The target is a DUF4304 domain-containing protein from Roseburia inulinivorans.

Target sequence: MNNTEFKKIVQEITSKYGFMYCKKNYYYNSDKIIVVINLQKSNFDNSYYINYGFYVKDIHNDLQYPKNNECDITGRFLNETNKGIYQLDTMNAEELVVSLEKNILNSTTVSPIT

Starting antibody Fv, with the heavy (H:) and light (L:) chains each numbered sequentially: VH: QVQLQESGPGLVKPSETLSLTCTVSGGSISRQFYDWGWIRQPPGKGLEWIGSIFNLRKTTYNPSLKSRVTISVDTSKNQFSLKMNSMTAADTAVYYCARLQSGPGLSPSGDSDYDKDYWGQGTLVTVSS VL: QSALTQPPSVSGAPGQRVAISCTGSSANPGSLIIFHWYQQLPRTAPKLLIYGFGRRASGVPDRFSGSQSGTSASLVITGLQPEDEADYFCQSLDIFSNVRVFGTGTKVTVL

The two are predicted to dock like this:
């Protein structure tokens, strides 16, 4: 797939799960945390890294739009082969959607009770 | 176990508004990222999706029905509802409420709660002149 | 939006293979479609069989399989059993718009 298709799918799926695009990042803002998603294009090939971060509001209260390096916990989305890279030349739309929904649900389904 | 139950009148006069309520038990309607929908089936005919609300935030309607349908949620009663205006004999059907599977799924075996559907028993609504 | 087209009926003897087609019209540009399959026994609510990109729902035997390509999908039942006699509906889900469309339905008869 190409960059335009990749970004469109990321935009549509993040929007489905309540993320808003702002300041070149995708933000899910809840009562207790902010989840940040950042798309990082590789300089060497046709690949992306999908970086995520958790910003814990209770210990900060200072930032509305934290960058990944300002988050308390960070990581990368894993593709369907458990690698932290999305190689556009070998990936189709179905694989991307499956991976995005799995990773987003894992990062946003924090129960407010537990 | 999540259970859904439709309630409302079984008989509606032509041109009037249908109002149905779905009561959810064994689970919270407020849990994130579920799709709560209405589906109908005329007697002896096929299924038609009416509309649904995803994550209690995004309501989507069947384009052919959109002008006369409203879906709403009452989180305090753990319920969601359907209103359909301008009923005609063609709207006579069994009406189902459901929590619909809404993505590619999380589990190969289908065991995740996000991989499951739950449907009510259905309620017959007759539009009689 | 037109319903998805399915054959009105298919039949097979026990142990045989049957296939049900589900054909849509042109998809909107840039949309991504998932096909679900439902089984409906007489006077009961539909039951999810296949969801996503061909995953089986919990408790569904592996003789049921689904596949899709573009705006079309297929449900295959191998080793046909008497209890498989039912109505079968495909459903498309546009994951971007959240619009769902049911197919016209197929009655499976076990001979």
């Amino acid at each position: 797939m190409n960059n335009t298709e990749f970004k469109k799918i990321v935009q549509e799926i993040t929007s489905k799960y309540g993320f808003m695009y702002c300041k070149k990042n995708y933000y899910y803002n809840s009562d207790k945390i902010i989840v940040v998603i950042n798309l990082q294009k590789s300089n060497f090939d046709n690949s992306y890294y999908i970086n995520y971060g958790f910003y814990v509001k209770d210990i900060h209260n200072d930032l509305q739009y934290p960058k990944n390096n300002e988050c308390d916990i960070t990581g990368r989305f894993l593709n369907e082969t458990n690698k932290g890279i999305y190689q556009l030349d070998t990936m189709n739309a179905e694989e991307l959607v499956v991976s995005l929904e799995k990773n987003i649900l894992n990062s946003t389904t924090v129960s407010p009770i537990t | 176990q999540v259970q859904l139950q439709e309630s409302g009148p079984g008989l509606v006069k032509p041109s009037e508004t249908l109002s149905l309520t779905c009561t959810v038990s064994g689970g919270s309607i407020s849990r994130q990222f579920y799709d709560w929908g209405w589906i109908r089936q005329p007697p002896g005919k096929g299924l038609e999706w009416i509309g649904s609300i995803f994550n209690l935030r995004k309501t989507t309607y069947n384009p052919s029905l959109k002008s006369r349908v409203t879906i709403s949620v009452d989180t305090s009663k753990n319920q969601f509802s359907l209103k359909m205006n301008s009923m005609t004999a063609a709207d006579t059907a069994v009406y189902y409420c459901a929590r619909l599977q809404s993505g590619p799924g999380l589990s190969p075996s289908g065991d995740s709660d996000y991989d499951k559907d739950y449907w009510g028993q259905g309620t017959l609504v007759t539009v009689s002149s | 939006q037109s319903a998805l087209t399915q054959p009105p009926s298919v039949s097979g003897a026990p142990g045989q293979r049957v296939a049900i087609s589900c054909t849509g019209s042109s998809a909107n540009p840039g949309s991504l479609i998932i096909f679900h399959w439902y089984q409906q026994l007489p006077r009961t609510a539909p039951k999810l069989l296949i969801y996503g990109f061909g995953r089986r729902a919990s408790g569904v035997p592996d003789r049921f399989s689904g596949s899709q390509s573009g705006t079309s999908a297929s449900l295959v039942i191998t080793g046909l059993q008497p209890e498989d006699e039912a109505d079968y509906f495909c459903q498309s889900l546009d994951i971007f718009s959240n619009v769902r469309v049911f197919g016209t339905g197929t009655k499976v008869t076990v001979l």

Every structure and outcome described here is a computational prediction, not a measurement.

H:F33 in CDR-H1 packs against the target's Y17, Y28, L105, T108 and T109, while H:F54 in CDR-H2 lies against its K16 and Y17. What does H:F33L + H:F54Y do to the starting design?

Result: The modelled interface deteriorates sharply, and no reliable pose emerges. Leucine may cover the broad patch less well, or tyrosine's hydroxyl may fit poorly, but the pair cannot tell us which.

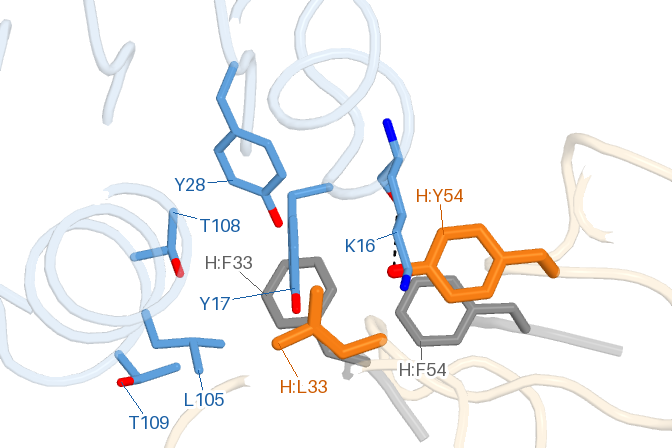
H:F33L + H:F54Y near target K16, Y17, Y28 and L105, with old side chains gray, new ones orange and target residues blue. Throughout, dashed lines are the polar contacts of just the one model drawn; the text follows the consensus of the predictions, so the two can differ.

H:S102 in CDR-H3 hydrogen-bonds through its backbone to target K16, and L:F96 in CDR-L3 rests on E12 and I13. How does H:S102R + L:F96A compare with the current lead, still the starting design?

Result: Binding is predicted to weaken greatly, with no dependable placement of the antibody. Arginine brings bulk and positive charge near a lysine, and alanine removes a packing ring. Either could be responsible.

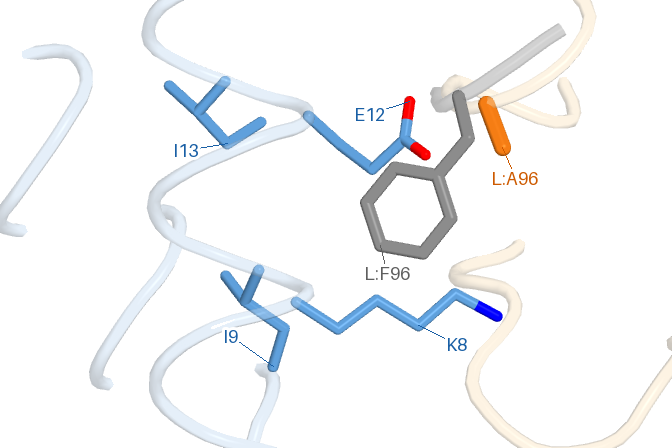
L:F96A beside target K8, I9, E12 and I13, with the variant superimposed on the earlier design's pose.

In CDR-H3, H:P104 sits against target V97, V98 and E101, and H:Y114 against L105. What follows from H:P104E + H:Y114L?

Result: The modelled interface deteriorates severely, leaving the pose uncertain. Glutamate may be repelled by E101, though the loss of the tyrosine ring could also matter.

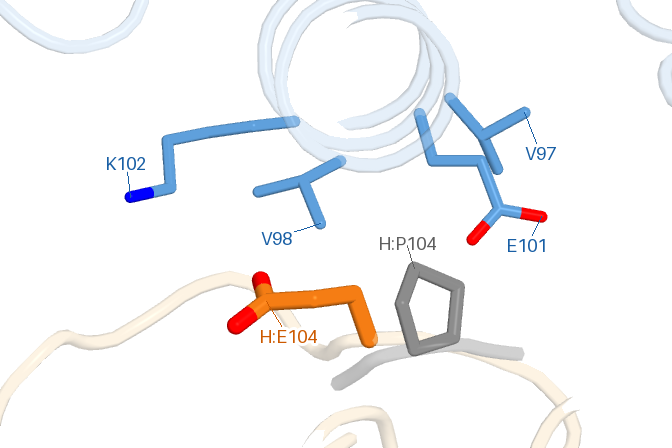
H:P104E with target V97, V98, E101 and K102.

L:I95 in CDR-L3 packs against target V97. What is the effect of its isomer, in L:I95L?

Result: The modelled interface holds about level, and the current lead stays. Leucine only grazes K16 and V97, which suggests that close packing here contributes little.

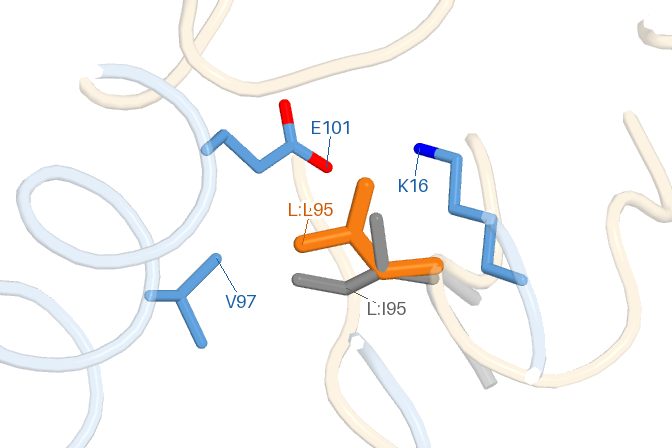
L:I95L with target K16, V97 and E101.

L:L32 in CDR-L1 also touches target V97, while H:F54 contacts K16 and Y17. How does H:F54Y + L:L32Y fare?

Result: This variant is predicted to weaken binding greatly and has no trustworthy pose. H:F54Y has appeared in another unfavorable pair, which casts suspicion on it, but the larger ring at L:32 could also crowd the target.

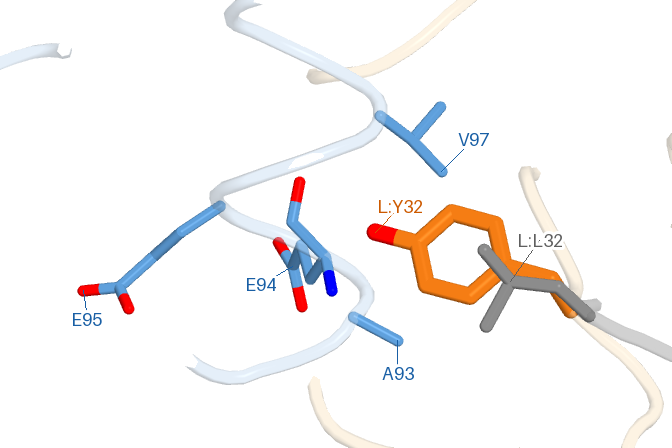
L:L32Y with target A93, E94, E95 and V97.

L:R55 in CDR-L2 just brushes target V98, and L:F96 lies on E12 and I13. What happens with L:R55P + L:F96P?

Result: The modelled interface deteriorates drastically, and the antibody cannot be placed reliably. Proline restricts the backbone and could distort either loop, and the L:F96 ring is again missing.

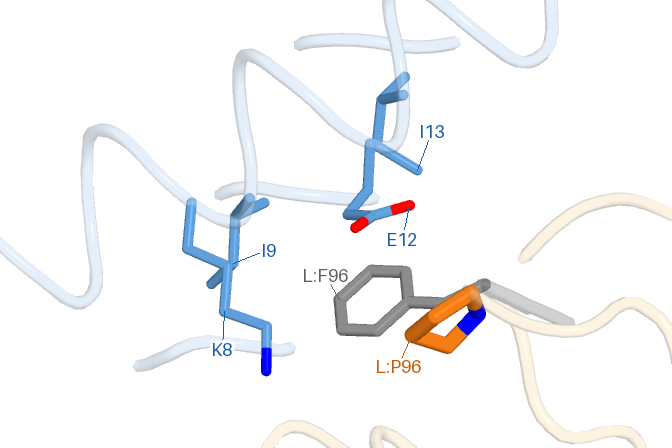
L:F96P beside target K8, I9, E12 and I13, with the variant overlaid on the earlier design's pose.

H:F54 packs against target K16 and Y17. What does an acidic side chain do there, in H:F54D?

Result: On its own, this substitution is predicted to weaken binding greatly, leaving no credible pose. Aspartate could in principle pair with K16, but the site appears to need nonpolar contact with the lysine's hydrocarbon stem and the Y17 ring.

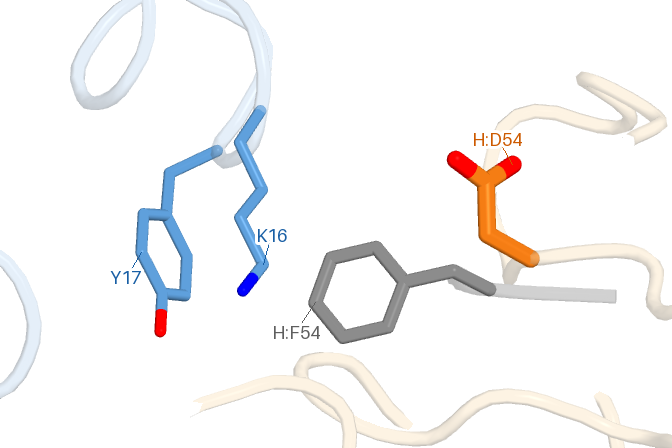
H:F54D with target K16 and Y17.

H:P104 lies against V97, V98 and E101 on a target helix. How does H:P104A compare?

Result: The modelled interface improves, and this variant becomes the current lead. Alanine packs on V98 and makes a backbone hydrogen bond to E101, while L:F53 gains contact with V97. Unlike proline, alanine has a backbone NH to donate, a likely reason for the gain.

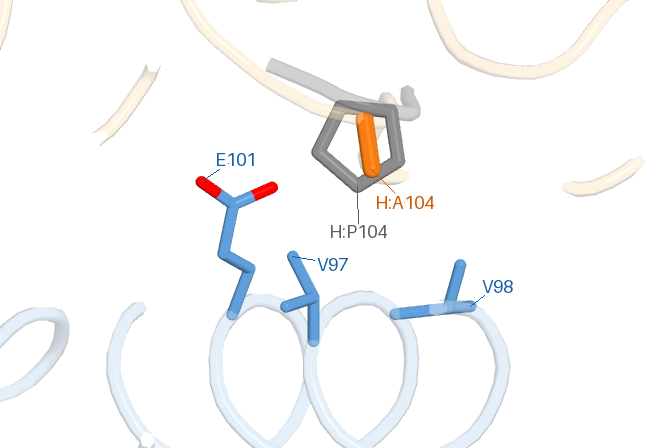
H:P104A with target V97, V98 and E101.

In the current lead, H:Y114 only skims target T109, and L:G30 in CDR-L1 makes a backbone hydrogen bond to K8. What comes of H:Y114W + L:G30R?

Result: Predicted binding weakens, so neither substitution is kept. Tryptophan reaches L105, and arginine retains the bond to K8. Elsewhere, H:R57 bonds to the S15 backbone, H:G105 bonds to E101, and H:P108 meets L105. However, H:L106 loses L105, L:F53 loses V97, and L:F96 loses I13. The added bulk may displace packing that matters more than the gains.

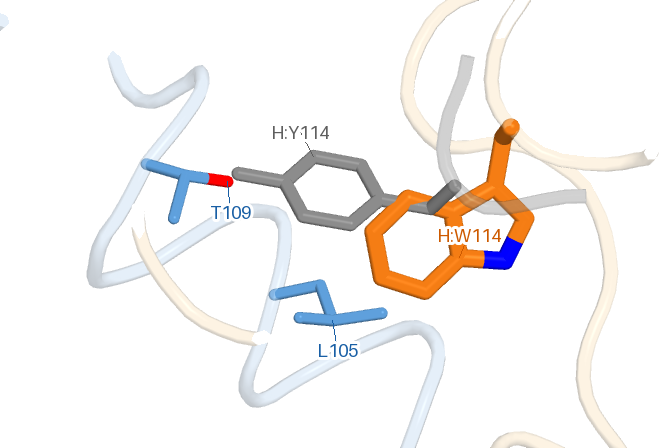
H:Y114W with target L105 and T109.

L:F96 now covers target I9, E12 and I13. What does L:F96L change?

Result: The modelled interface deteriorates, and phenylalanine stays. Leucine packs only against E12, and neighboring L:I95 shifts from V97 to K16. The larger ring seems necessary to reach the isoleucines, consistent with the earlier alanine and proline variants.

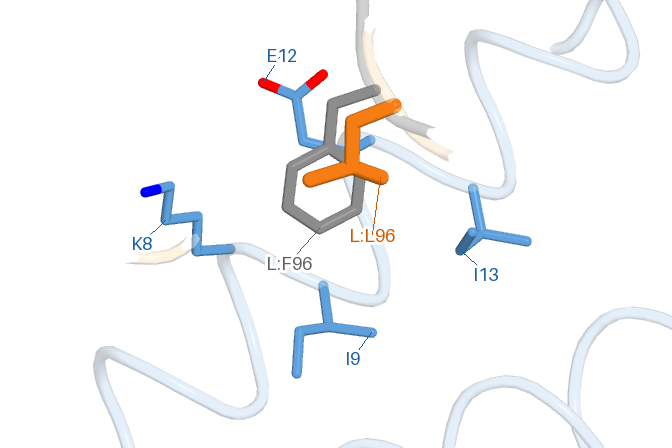
L:F96L with target K8, I9, E12 and I13.

H:S102 bonds through its backbone to target K16, and L:F53 in CDR-L2 packs on E94, V97 and V98. What is the outcome of H:S102A + L:F53Y?

Result: The pair is predicted to strengthen binding, and both substitutions enter the current lead. Alanine preserves the K16 bond, which needs no serine hydroxyl. Tyrosine keeps E94 and V98 but gives up V97. Hydrogen bonds appear from the H:G105 backbone to E101 and from L:N98 to K16, and H:P108 packs on L105. A subtle resettling of the loops may explain the gain, which cannot be assigned to either substitution.

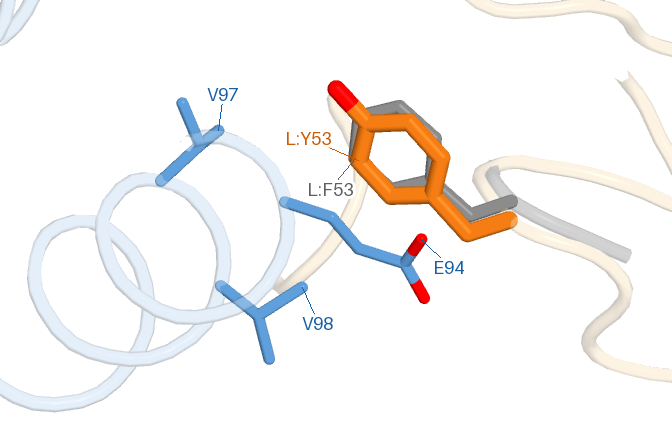
L:F53Y with target E94, V97 and V98.

H:P108 in CDR-H3 touches target L105, while L:I95 now packs on I13 and V97 and makes a backbone hydrogen bond to K16. How does H:P108S + L:I95L perform?

Result: The modelled interface improves, making this the current lead. Serine keeps the L105 contact and adds a hydrogen bond to N106. Leucine has only glancing contact with I13, K16, V97 and E101. Because L:I95L alone was about neutral, serine is the likelier contributor, although that comparison used an earlier lead.

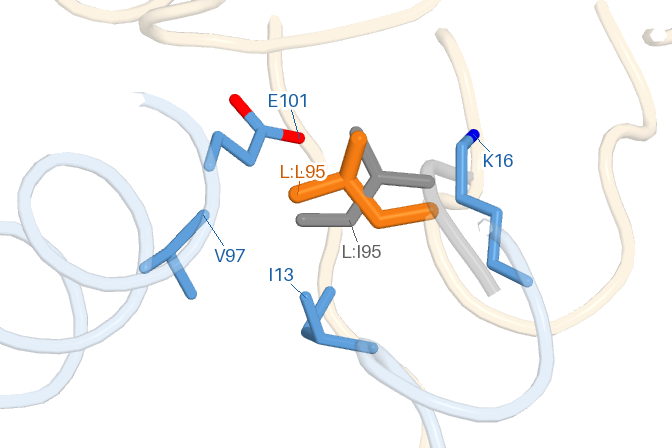
L:I95L with target I13, K16, V97 and E101.

H:F54 still lies against target K16 and Y17, and H:A104 bonds through its backbone to E101. What does H:F54D + H:A104K do?

Result: Binding is predicted to weaken drastically, with no reliable pose, and the current lead stands. Lysine might complement E101, but H:F54D was already very damaging alone, so little can be learned about H:A104K.

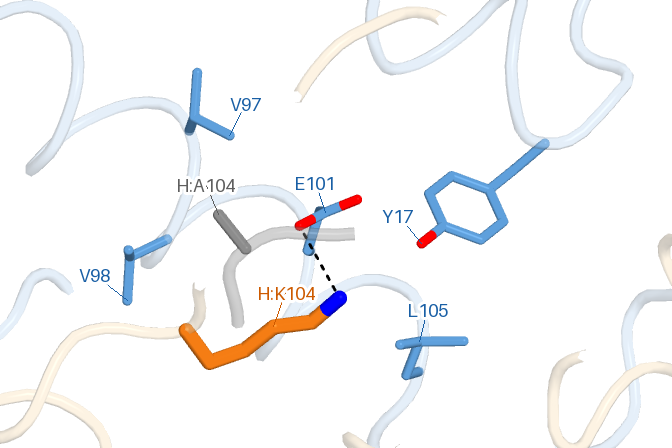
H:A104K with target Y17, V97, V98, E101 and L105.

H:S108 contacts target L105 and hydrogen-bonds to N106, while L:Y53 packs on E94 and V98. How does H:S108T + L:Y53V compare?

Result: The modelled interface deteriorates, and the pair is dropped. Threonine keeps L105 but loses the N106 bond despite having a hydroxyl. Valine reaches E94 but not V98. Either loss could outweigh the contact that L:F96 gains with I13.

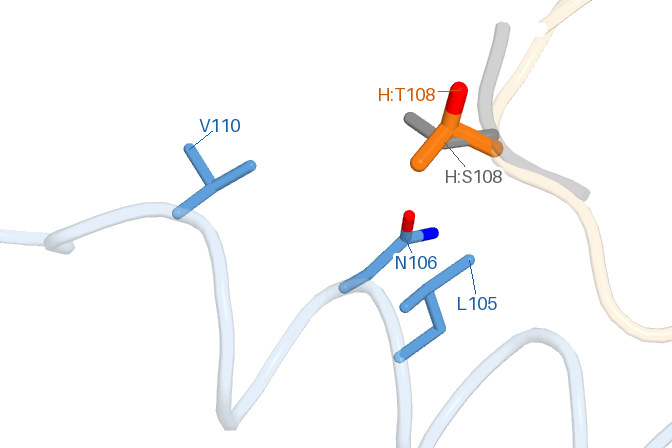
H:S108T with target L105, N106 and V110.

The best design overall carries H:S102A + H:P104A + H:P108S + L:F53Y + L:I95L. Its modelled interface is confidently placed and far better than that of the starting design.

Final sequence: VH: QVQLQESGPGLVKPSETLSLTCTVSGGSISRQFYDWGWIRQPPGKGLEWIGSIFNLRKTTYNPSLKSRVTISVDTSKNQFSLKMNSMTAADTAVYYCARLQAGAGLSSSGDSDYDKDYWGQGTLVTVSS VL: QSALTQPPSVSGAPGQRVAISCTGSSANPGSLIIFHWYQQLPRTAPKLLIYGYGRRASGVPDRFSGSQSGTSASLVITGLQPEDEADYFCQSLDLFSNVRVFGTGTKVTVL

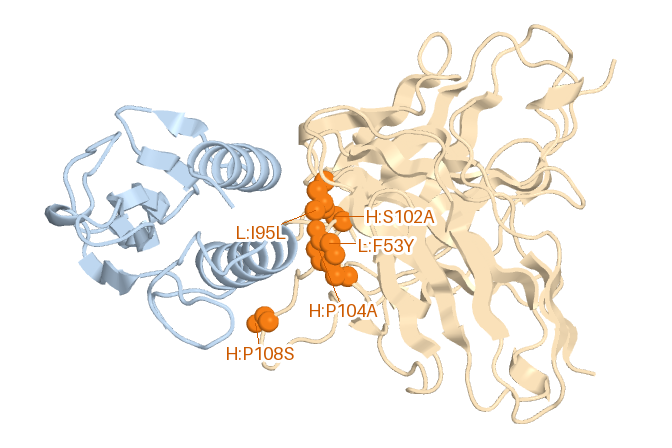
The final complex, with the target pale blue, the binder pale orange and side chains that differ from the start as orange spheres.

The predictions favor a binder that lays aromatic rings on this target's largely helical surface. Phenylalanine is best supported at H:54, against K16 and Y17, and at L:96, against K8, I9 and E12. The best design also keeps H:F33 over Y17, I104, L105, T108 and T109, L:Y53 over E94 and V98, and H:L106 and H:Y114 on L105, though none was tested alone.

In CDR-H3, the models favor small residues: alanines at H:102 and H:104 and glycine at H:105 make backbone bonds to K16 and E101, and serine at H:108 reaches N106. Hydrogen bonds from H:Q32 to Y28, L:G30 to K8 and L:N98 to K16 complete the interface, while L:95 accepts isoleucine or leucine.

The clearest things to avoid are aspartate at H:54, a smaller side chain at L:96 and proline in place of alanine at H:104. Tyrosine at H:54 and long charged residues at H:102 or H:104 also look unfavorable, but that evidence comes only from paired substitutions.